Engineer: The target is a bacterial DUF1508 domain-containing protein, and the binder is a 79-residue minibinder.

Target sequence: MATFPFGWLRGIEDDNWQILWDSQTRILYVKGALSKRVIDLGQSSTWQEAKSLADRVRNEPELYIDL

Starting design: SVRALFLDSIRRDQRLLRAIAHDPRFAAARRMVRGVIDEAREQLADAERSDDRRRNLTTAVTWHTATRNLVAEIRGAMQ

The two are predicted to dock like this:
């Protein structure tokens, strides 16, 4: 199983969130370091799609971590 | 170190690209692995601009593990 980190989102909802892509399931998600919450951001079928979505998440995290 | 982990990850991916360079079964895998190399370079550059040592190391270790697993998966499919 290969799960690639695409960076960190710091100080959101009193947590720090790591952006991760699972190359088997093709799901991009964020995981809270303190809360351990996982937010499923949907399937990205290719690496290029996953990187594109991860870049958008890093640029506008409020659109993706609104729970 | 963070730099050593990312550079080792890149070297492993480059060796894999050479191993699958001419195999039409692995065209999609080559595209993925080239993307992995490019992102590893970006992540190393980001890490070298950041003073968050703990998260940078965690990221580098996670990346290296993911790279090793991806390489093993693709090499297994070659057999």
């Amino acid at each position: 199983m290969a799960t690639f980190p695409f960076g960190w989102l710091r100080g959101i909802e009193d947590d720090n969130w790591q952006i991760l892509w699972d190359s088997q399931t093709r799901i991009l998600y964020v995981k809270g370091a303190l809360s351990k919450r996982v937010i499923d951001l949907g399937q990205s079928s290719t690496w290029q799609e996953a990187k594109s979505l991860a870049d958008r998440v890093r640029n506008e995290p409020e659109l993706y971590i609104d729970l | 170190s963070v730099r050593a982990l990312f550079l080792d990850s890149i070297r492993r991916d480059q060796r894999l690209l050479r191993a699958i360079a001419h195999d039409p079964r692995f065209a999609a895998a080559r595209r993925m692995v080239r993307g992995v190399i490019d992102e590893a370079r970006e992540q190393l550059a980001d890490a070298e601009r950041s003073d968050d040592r703990r998260r940078n190391l965690t990221t580098a270790v996670t990346w290296h593990t993911a790279t090793r697993n991806l390489v093993a998966e693709i090499r297994g499919a070659m057999q």

How does it sit?

Analyst: All structures and outcomes here are computed by a prediction model, and none is measured. The binder's second and third helices cover the target's N-terminal stretch, M1 to W8, and its helical W47. Binder V36, W63, A66 and L70 gather around target F4, while binder E39 and E42 form salt bridges with target K51. This design is our first reference.

Engineer: Classify E42P, S50D, R55I and A66R together: enhancing, neutral or detrimental to predicted affinity?

Analyst: Strongly detrimental, with no reliable pose. Proline removes the salt bridge to target K51 and probably disrupts the second helix. Arginine may also crowd the spot where alanine meets target A2, T3 and F4. Neither effect is isolated.

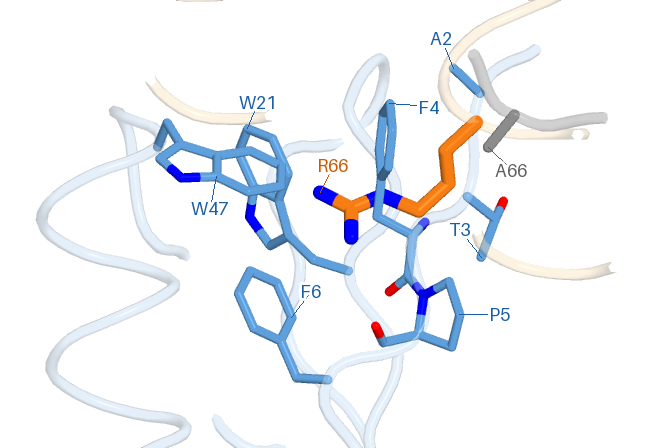
A66R laid onto the earlier pose near target A2, T3 and F4, with the old side chain gray, the new one orange and target residues blue. The close-ups each come from a single predicted structure, whose polar contacts are dashed; the description keeps to bonds found in a majority of the models.

Engineer: Rank E39T against the reference. Which is predicted to bind more strongly?

Analyst: The variant, which becomes the reference. Threonine gives up the salt bridge to target K51 but packs against that lysine, stays against target F6 and W47, and adds a hydrogen bond to W47. A short, partly nonpolar side chain seems to suit this aromatic patch better than a charged one.

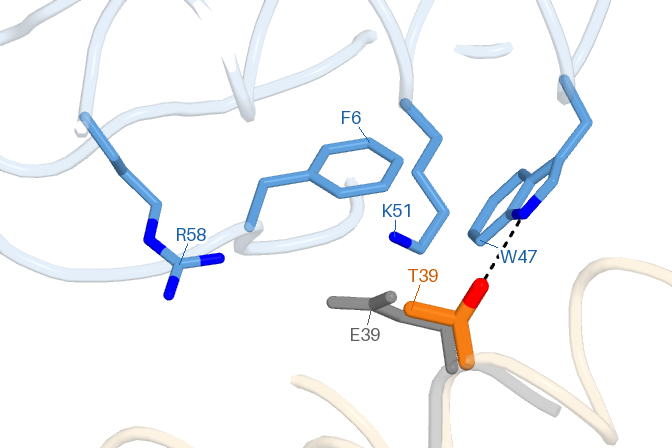
E39T beside target F6, W47 and K51.

Engineer: Do G35P, V36Q, E42Q and D46E help or harm modelled binding?

Analyst: They harm it badly, and the model cannot place the binder with confidence. Binder G35 makes a backbone hydrogen bond to target W47, which a helix-distorting proline could upset. V36Q puts a polar group against target F4 and W47, and E42Q removes the charge paired with target K51.

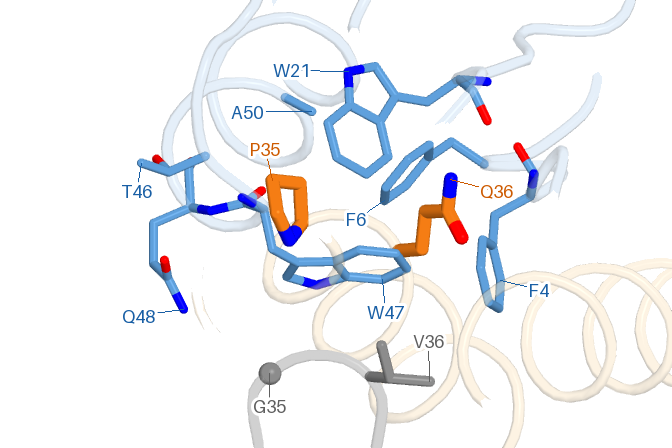
V36Q and G35P laid onto the earlier pose near target F4 and W47.

Engineer: Your verdict on W63Y: tighter, looser or the same?

Analyst: Much looser, by prediction. Tyrosine keeps tryptophan's contacts with target F4 and P5 but no longer reaches W47, and binder T39 loses touch with target K51. Its hydroxyl may sit poorly in these nonpolar surroundings, though that is an inference.

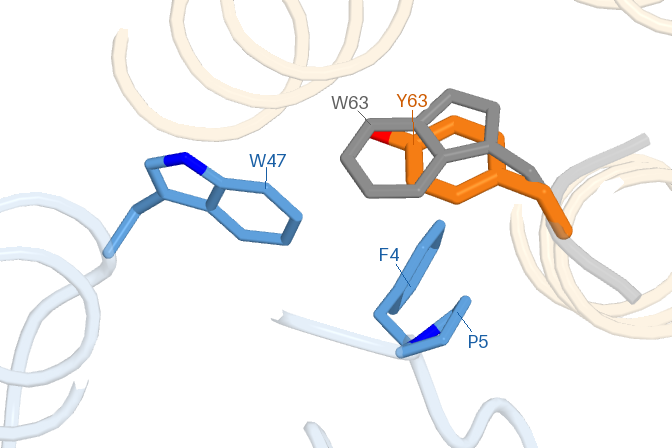
W63Y among target F4, P5 and W47.

Engineer: Rate V36I, D51G, T62I and W63M for affinity: positive, negative or null?

Analyst: Predicted positive, and all four carry forward. Binder I36 stays against target F4 and W47. I62 extends threonine's contact with target P5 to T3 and L20, and binder T59 gains a hydrogen bond to target Q18. G51 has no steady contact.

There are losses too. M63 touches only target P5, binder M32 leaves target W21, and binder G35 and T39 lose their hydrogen bonds to W47. Broader hydrophobic packing may compensate, but no mutation earns the credit alone. Evidently position 63 need not reach W47.

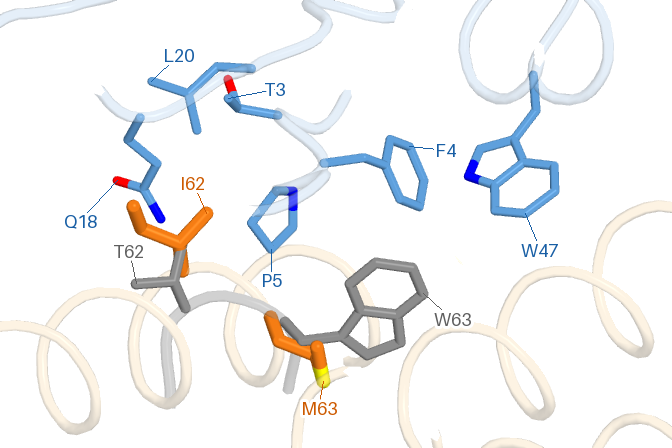
T62I and W63M near target T3, P5 and L20.

Engineer: How would you classify P24E, R31Q, T39E and N69A?

Analyst: As very detrimental in the prediction, which finds no dependable pose. T39E undoes the earlier gain, and N69A removes a hydrogen bond to the backbone of target M1. The starting design accommodates E39, so that reversal alone may not explain so large a drop.

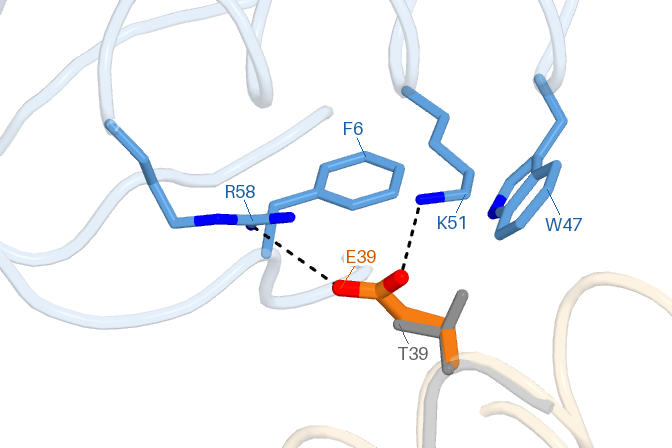
T39E near target F6, W47 and K51.

Engineer: Set M32L, R55K, N69F and E73D against the reference. Which binds more strongly?

Analyst: The reference is predicted to, by far. The variant adopts a different pose in which none of these residues holds a steady contact. In the reference, binder M32 rests on target W47, R55 lies against target W8 and N16, and N69 and E73 hydrogen-bond to target M1's backbone. Even mild substitutions may matter when several contacts change together.

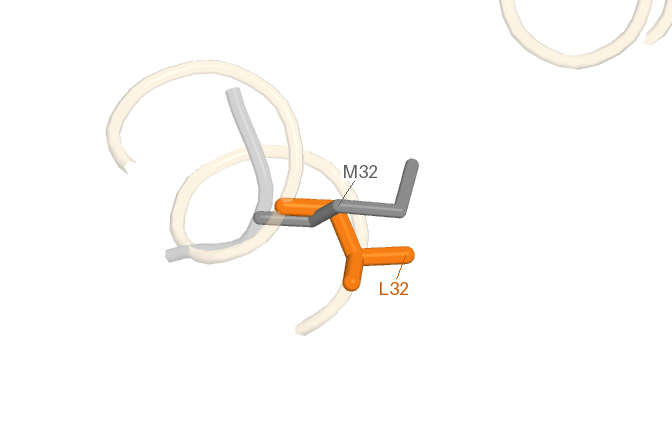
M32L, with the old binder laid onto the new pose and no target residue near enough to draw.

Engineer: Tell me plainly whether R31V, M32L, A66V and E73M help or harm.

Analyst: They are expected to harm it severely, and no trustworthy pose emerges. Valine is bulkier than the alanine facing target F4, and both new valines are less suited to helices than what they replace. E73M also removes the group bonded to target M1's backbone.

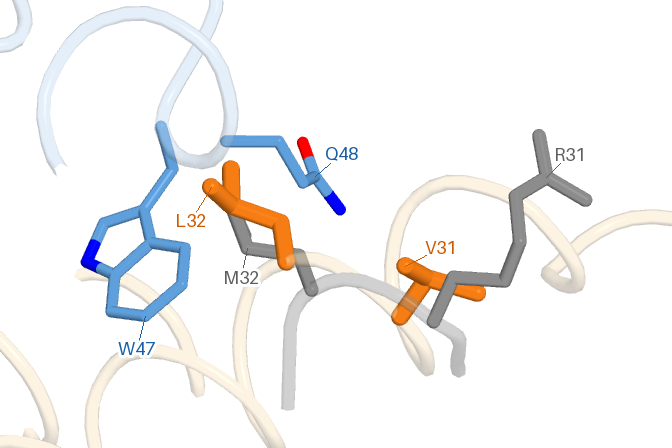
M32L and R31V laid onto the earlier pose near target W47 and Q48.

Engineer: Tighter, looser or the same with D46S, R55W, M63F and A66G?

Analyst: Far looser in the model, with the placement uncertain. Tryptophan may not fit where the flexible R55 lies along target W8 and N16. Glycine removes the methyl group touching target F4 and tends to destabilize helices, while M63F adds a rigid ring beside target P5.

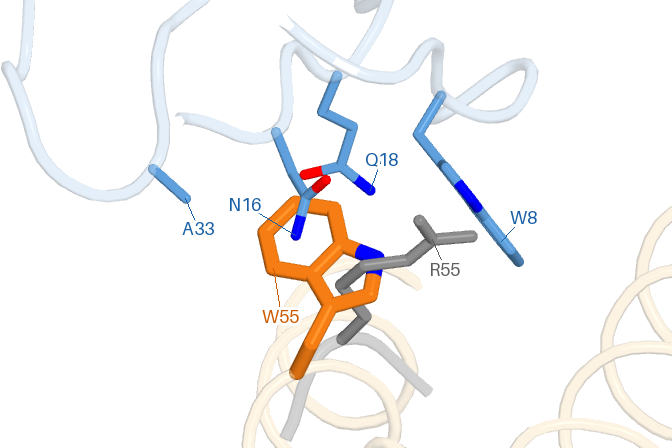
R55W near target W8 and N16.

Engineer: What rating do T39Y, R55V, T58F and T59Y get?

Analyst: Strongly negative, most likely, and the predicted pose is unreliable. Three compact threonines become large aromatics, so crowding is plausible. Binder T39 nestles among target F6, W47 and K51, T58 touches target W8, and T59 hydrogen-bonds to target W8 and Q18. R55V shortens another side chain that meets W8.

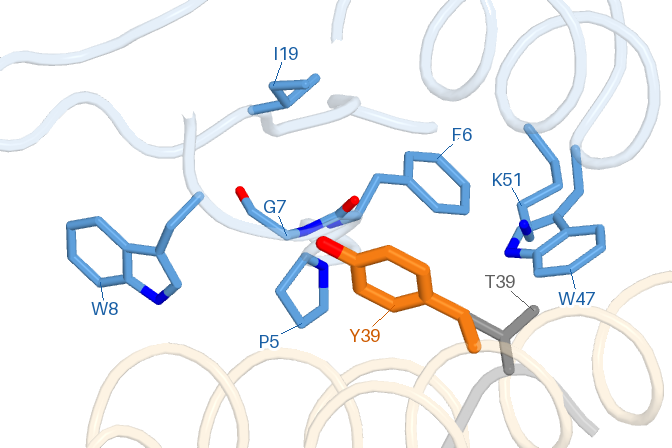
T39Y laid onto the earlier pose near target F6, W47 and K51.

Engineer: Are R31Q, I36T, R55Q and E73Q enhancing, neutral or detrimental?

Analyst: Markedly detrimental by prediction, without a well-defined complex. I36T offers a smaller, more polar surface to target F4 and W47. R55Q removes the guanidinium group, a kind of side-chain end that often packs well against rings like target W8. Their shares cannot be separated.

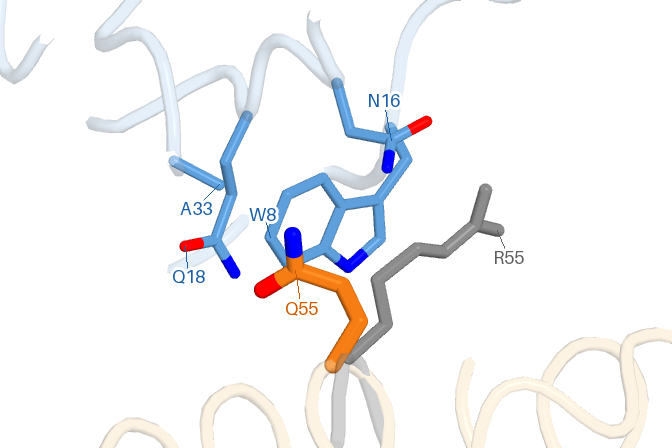
R55Q laid onto the earlier pose near target W8 and N16.

Engineer: Which ranks higher, the reference or a variant with F6Y, R15D, I62M and M63F?

Analyst: The reference, with much stronger predicted binding. Yet F63 reaches target F4, P5 and W47, the hydrogen bonds from binder G35 and T39 to W47 return, and binder A66 gains target A2.

On the other side, M62 touches target P5 and Q18 but gives up T3 and L20. Binder T58 loses target W8, and T59 loses its bond to Q18. The first-helix mutations make no steady contact. Perhaps the strand surface matters more than added contact with W47.

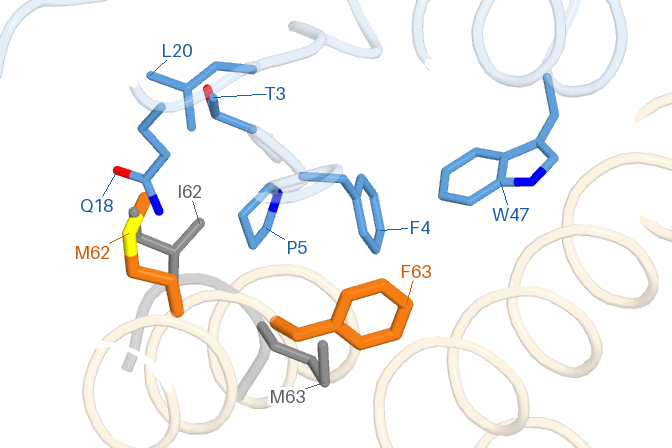
I62M and M63F among target T3, F4, P5, Q18, L20 and W47.

Engineer: Do R31K, M32F, E42I and M63Q help or harm?

Analyst: The predicted harm is large, and the model settles on no convincing arrangement. E42I removes the salt bridge to target K51, M32F puts a rigid ring by target W47, and M63Q brings an amide to nonpolar target P5. Any of these could contribute.

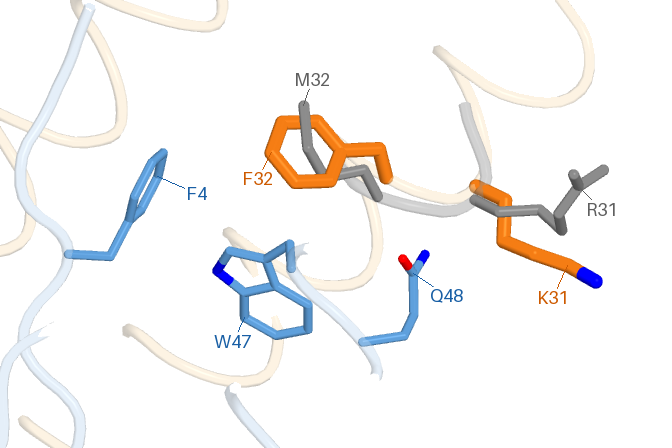
M32F and R31K laid onto the earlier pose near target F4, W47 and Q48.

Engineer: Give me a verdict on M32H, I36G, T59F and A66M.

Analyst: Much looser binding is expected, with no dependable pose. Glycine strips away the side chain covering target F4 and W47. Phenylalanine cannot make threonine's hydrogen bonds to target W8 and Q18, and methionine may overfill alanine's place beside F4.

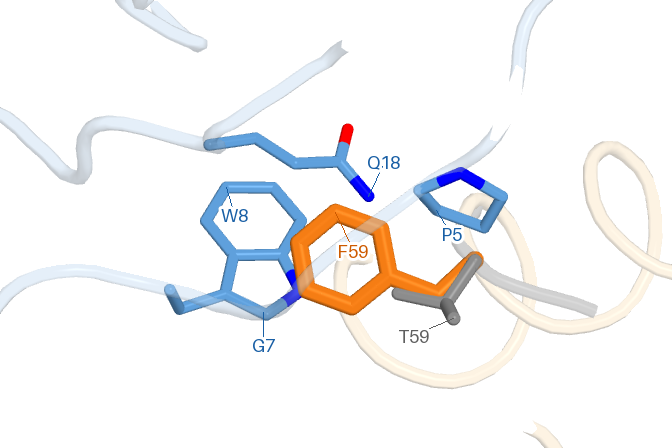
T59F laid onto the earlier pose near target P5, W8 and Q18.

Engineer: Positive, negative or null for M32S, I36E, E42K and I62F?

Analyst: Heavily negative in the prediction, and the binder's position is unresolved. I36E puts a charge against target F4 and W47, while E42K turns attraction to target K51 into likely repulsion. Phenylalanine may also be too large for isoleucine's site among target T3, P5 and L20.

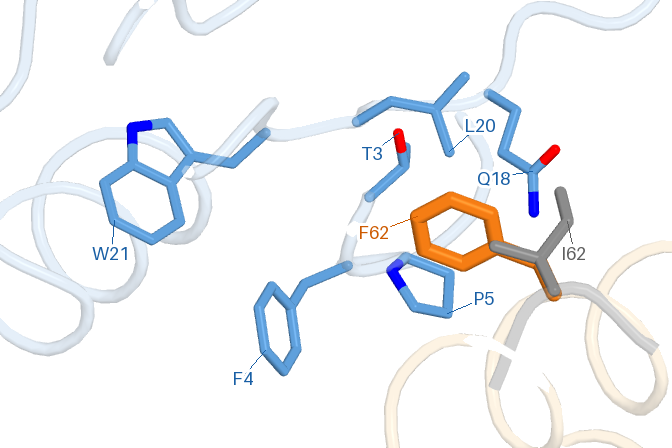
I62F laid onto the earlier pose near target T3, P5 and L20.

Engineer: Classify the binder mutations F6M, A29D, L57R and A77R.

Analyst: Enhancing, by prediction, so this becomes the reference. None of these positions holds a steady target contact before or after. Elsewhere, binder Q43 gains packing against target P5 while M63 loses it. The contacts do not explain the gain, which might come indirectly from the binder's fold or charge.

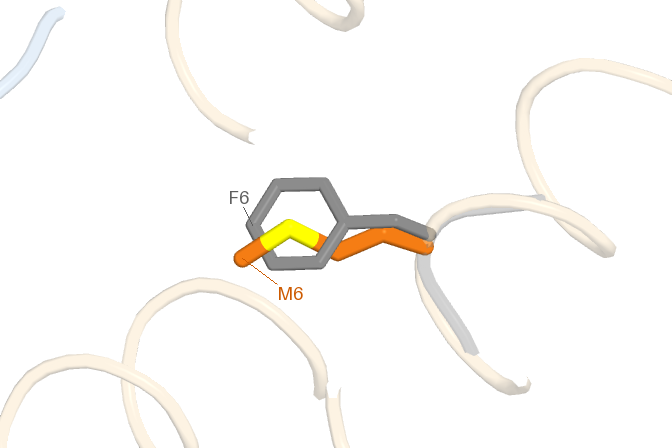
Binder F6M, with no target residue close enough to draw.

Engineer: Rank R31K, I36M, Q43N and I62T against the reference.

Analyst: The reference is predicted to bind far more strongly. M36 keeps target F4 but loses W47, and T62 keeps target P5 but loses T3 and L20. N43 retains the hydrogen bond to P5's backbone without glutamine's packing on target P5 and F6, and binder T59 loses its bond to target Q18. Binder K31 gains a backbone hydrogen bond with target Q48 and M63 regains P5, but these apparently cannot offset the thinner packing.

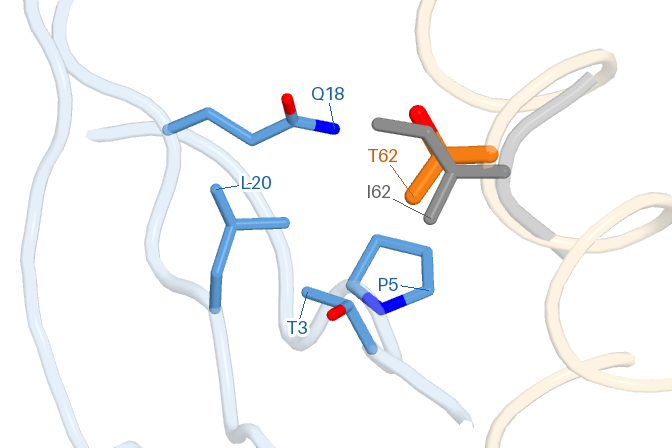
I62T near target T3, P5, Q18 and L20.

Engineer: Which design is best overall?

Analyst: The one from the trial with F6M, A29D, L57R and A77R, which also carries E39T, V36I, D51G, T62I and W63M. Its modelled interface is confident, and it is predicted to bind far better than the start.

Final design: SVRALMLDSIRRDQRLLRAIAHDPRFAADRRMVRGIIDTAREQLADAERSGDRRRNRTTAVIMHTATRNLVAEIRGRMQ

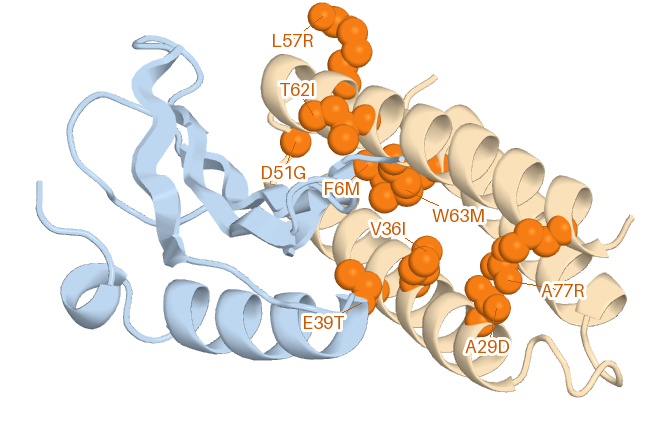
The whole final complex, with the target pale blue, the binder pale orange and side chains that differ from the start as orange spheres.

Engineer: What does this target want from a binder?

Analyst: The predictions favor close hydrophobic packing: binder M32 on target W47, I36 across target F4 and W47, I62 over target T3, P5 and L20, and a small A66 beside F4. They prefer threonine to glutamate at binder position 39, among target F6, W47 and K51.

Polar residues complete the fit. Binder E42 pairs with target K51, Q43 and N69 bond to the backbones of target P5 and M1, and T59 bonds to target W8 and Q18. Binder R55 and T58 rest against W8.

The predictions disfavor tyrosine at binder position 63, as well as combinations with proline in the second helix, polar residues at 36, loss of the charge at 42, or extra bulk at 39, 59 and 66. Only E39T and W63Y are isolated, so the other preferences are inferred from grouped mutations.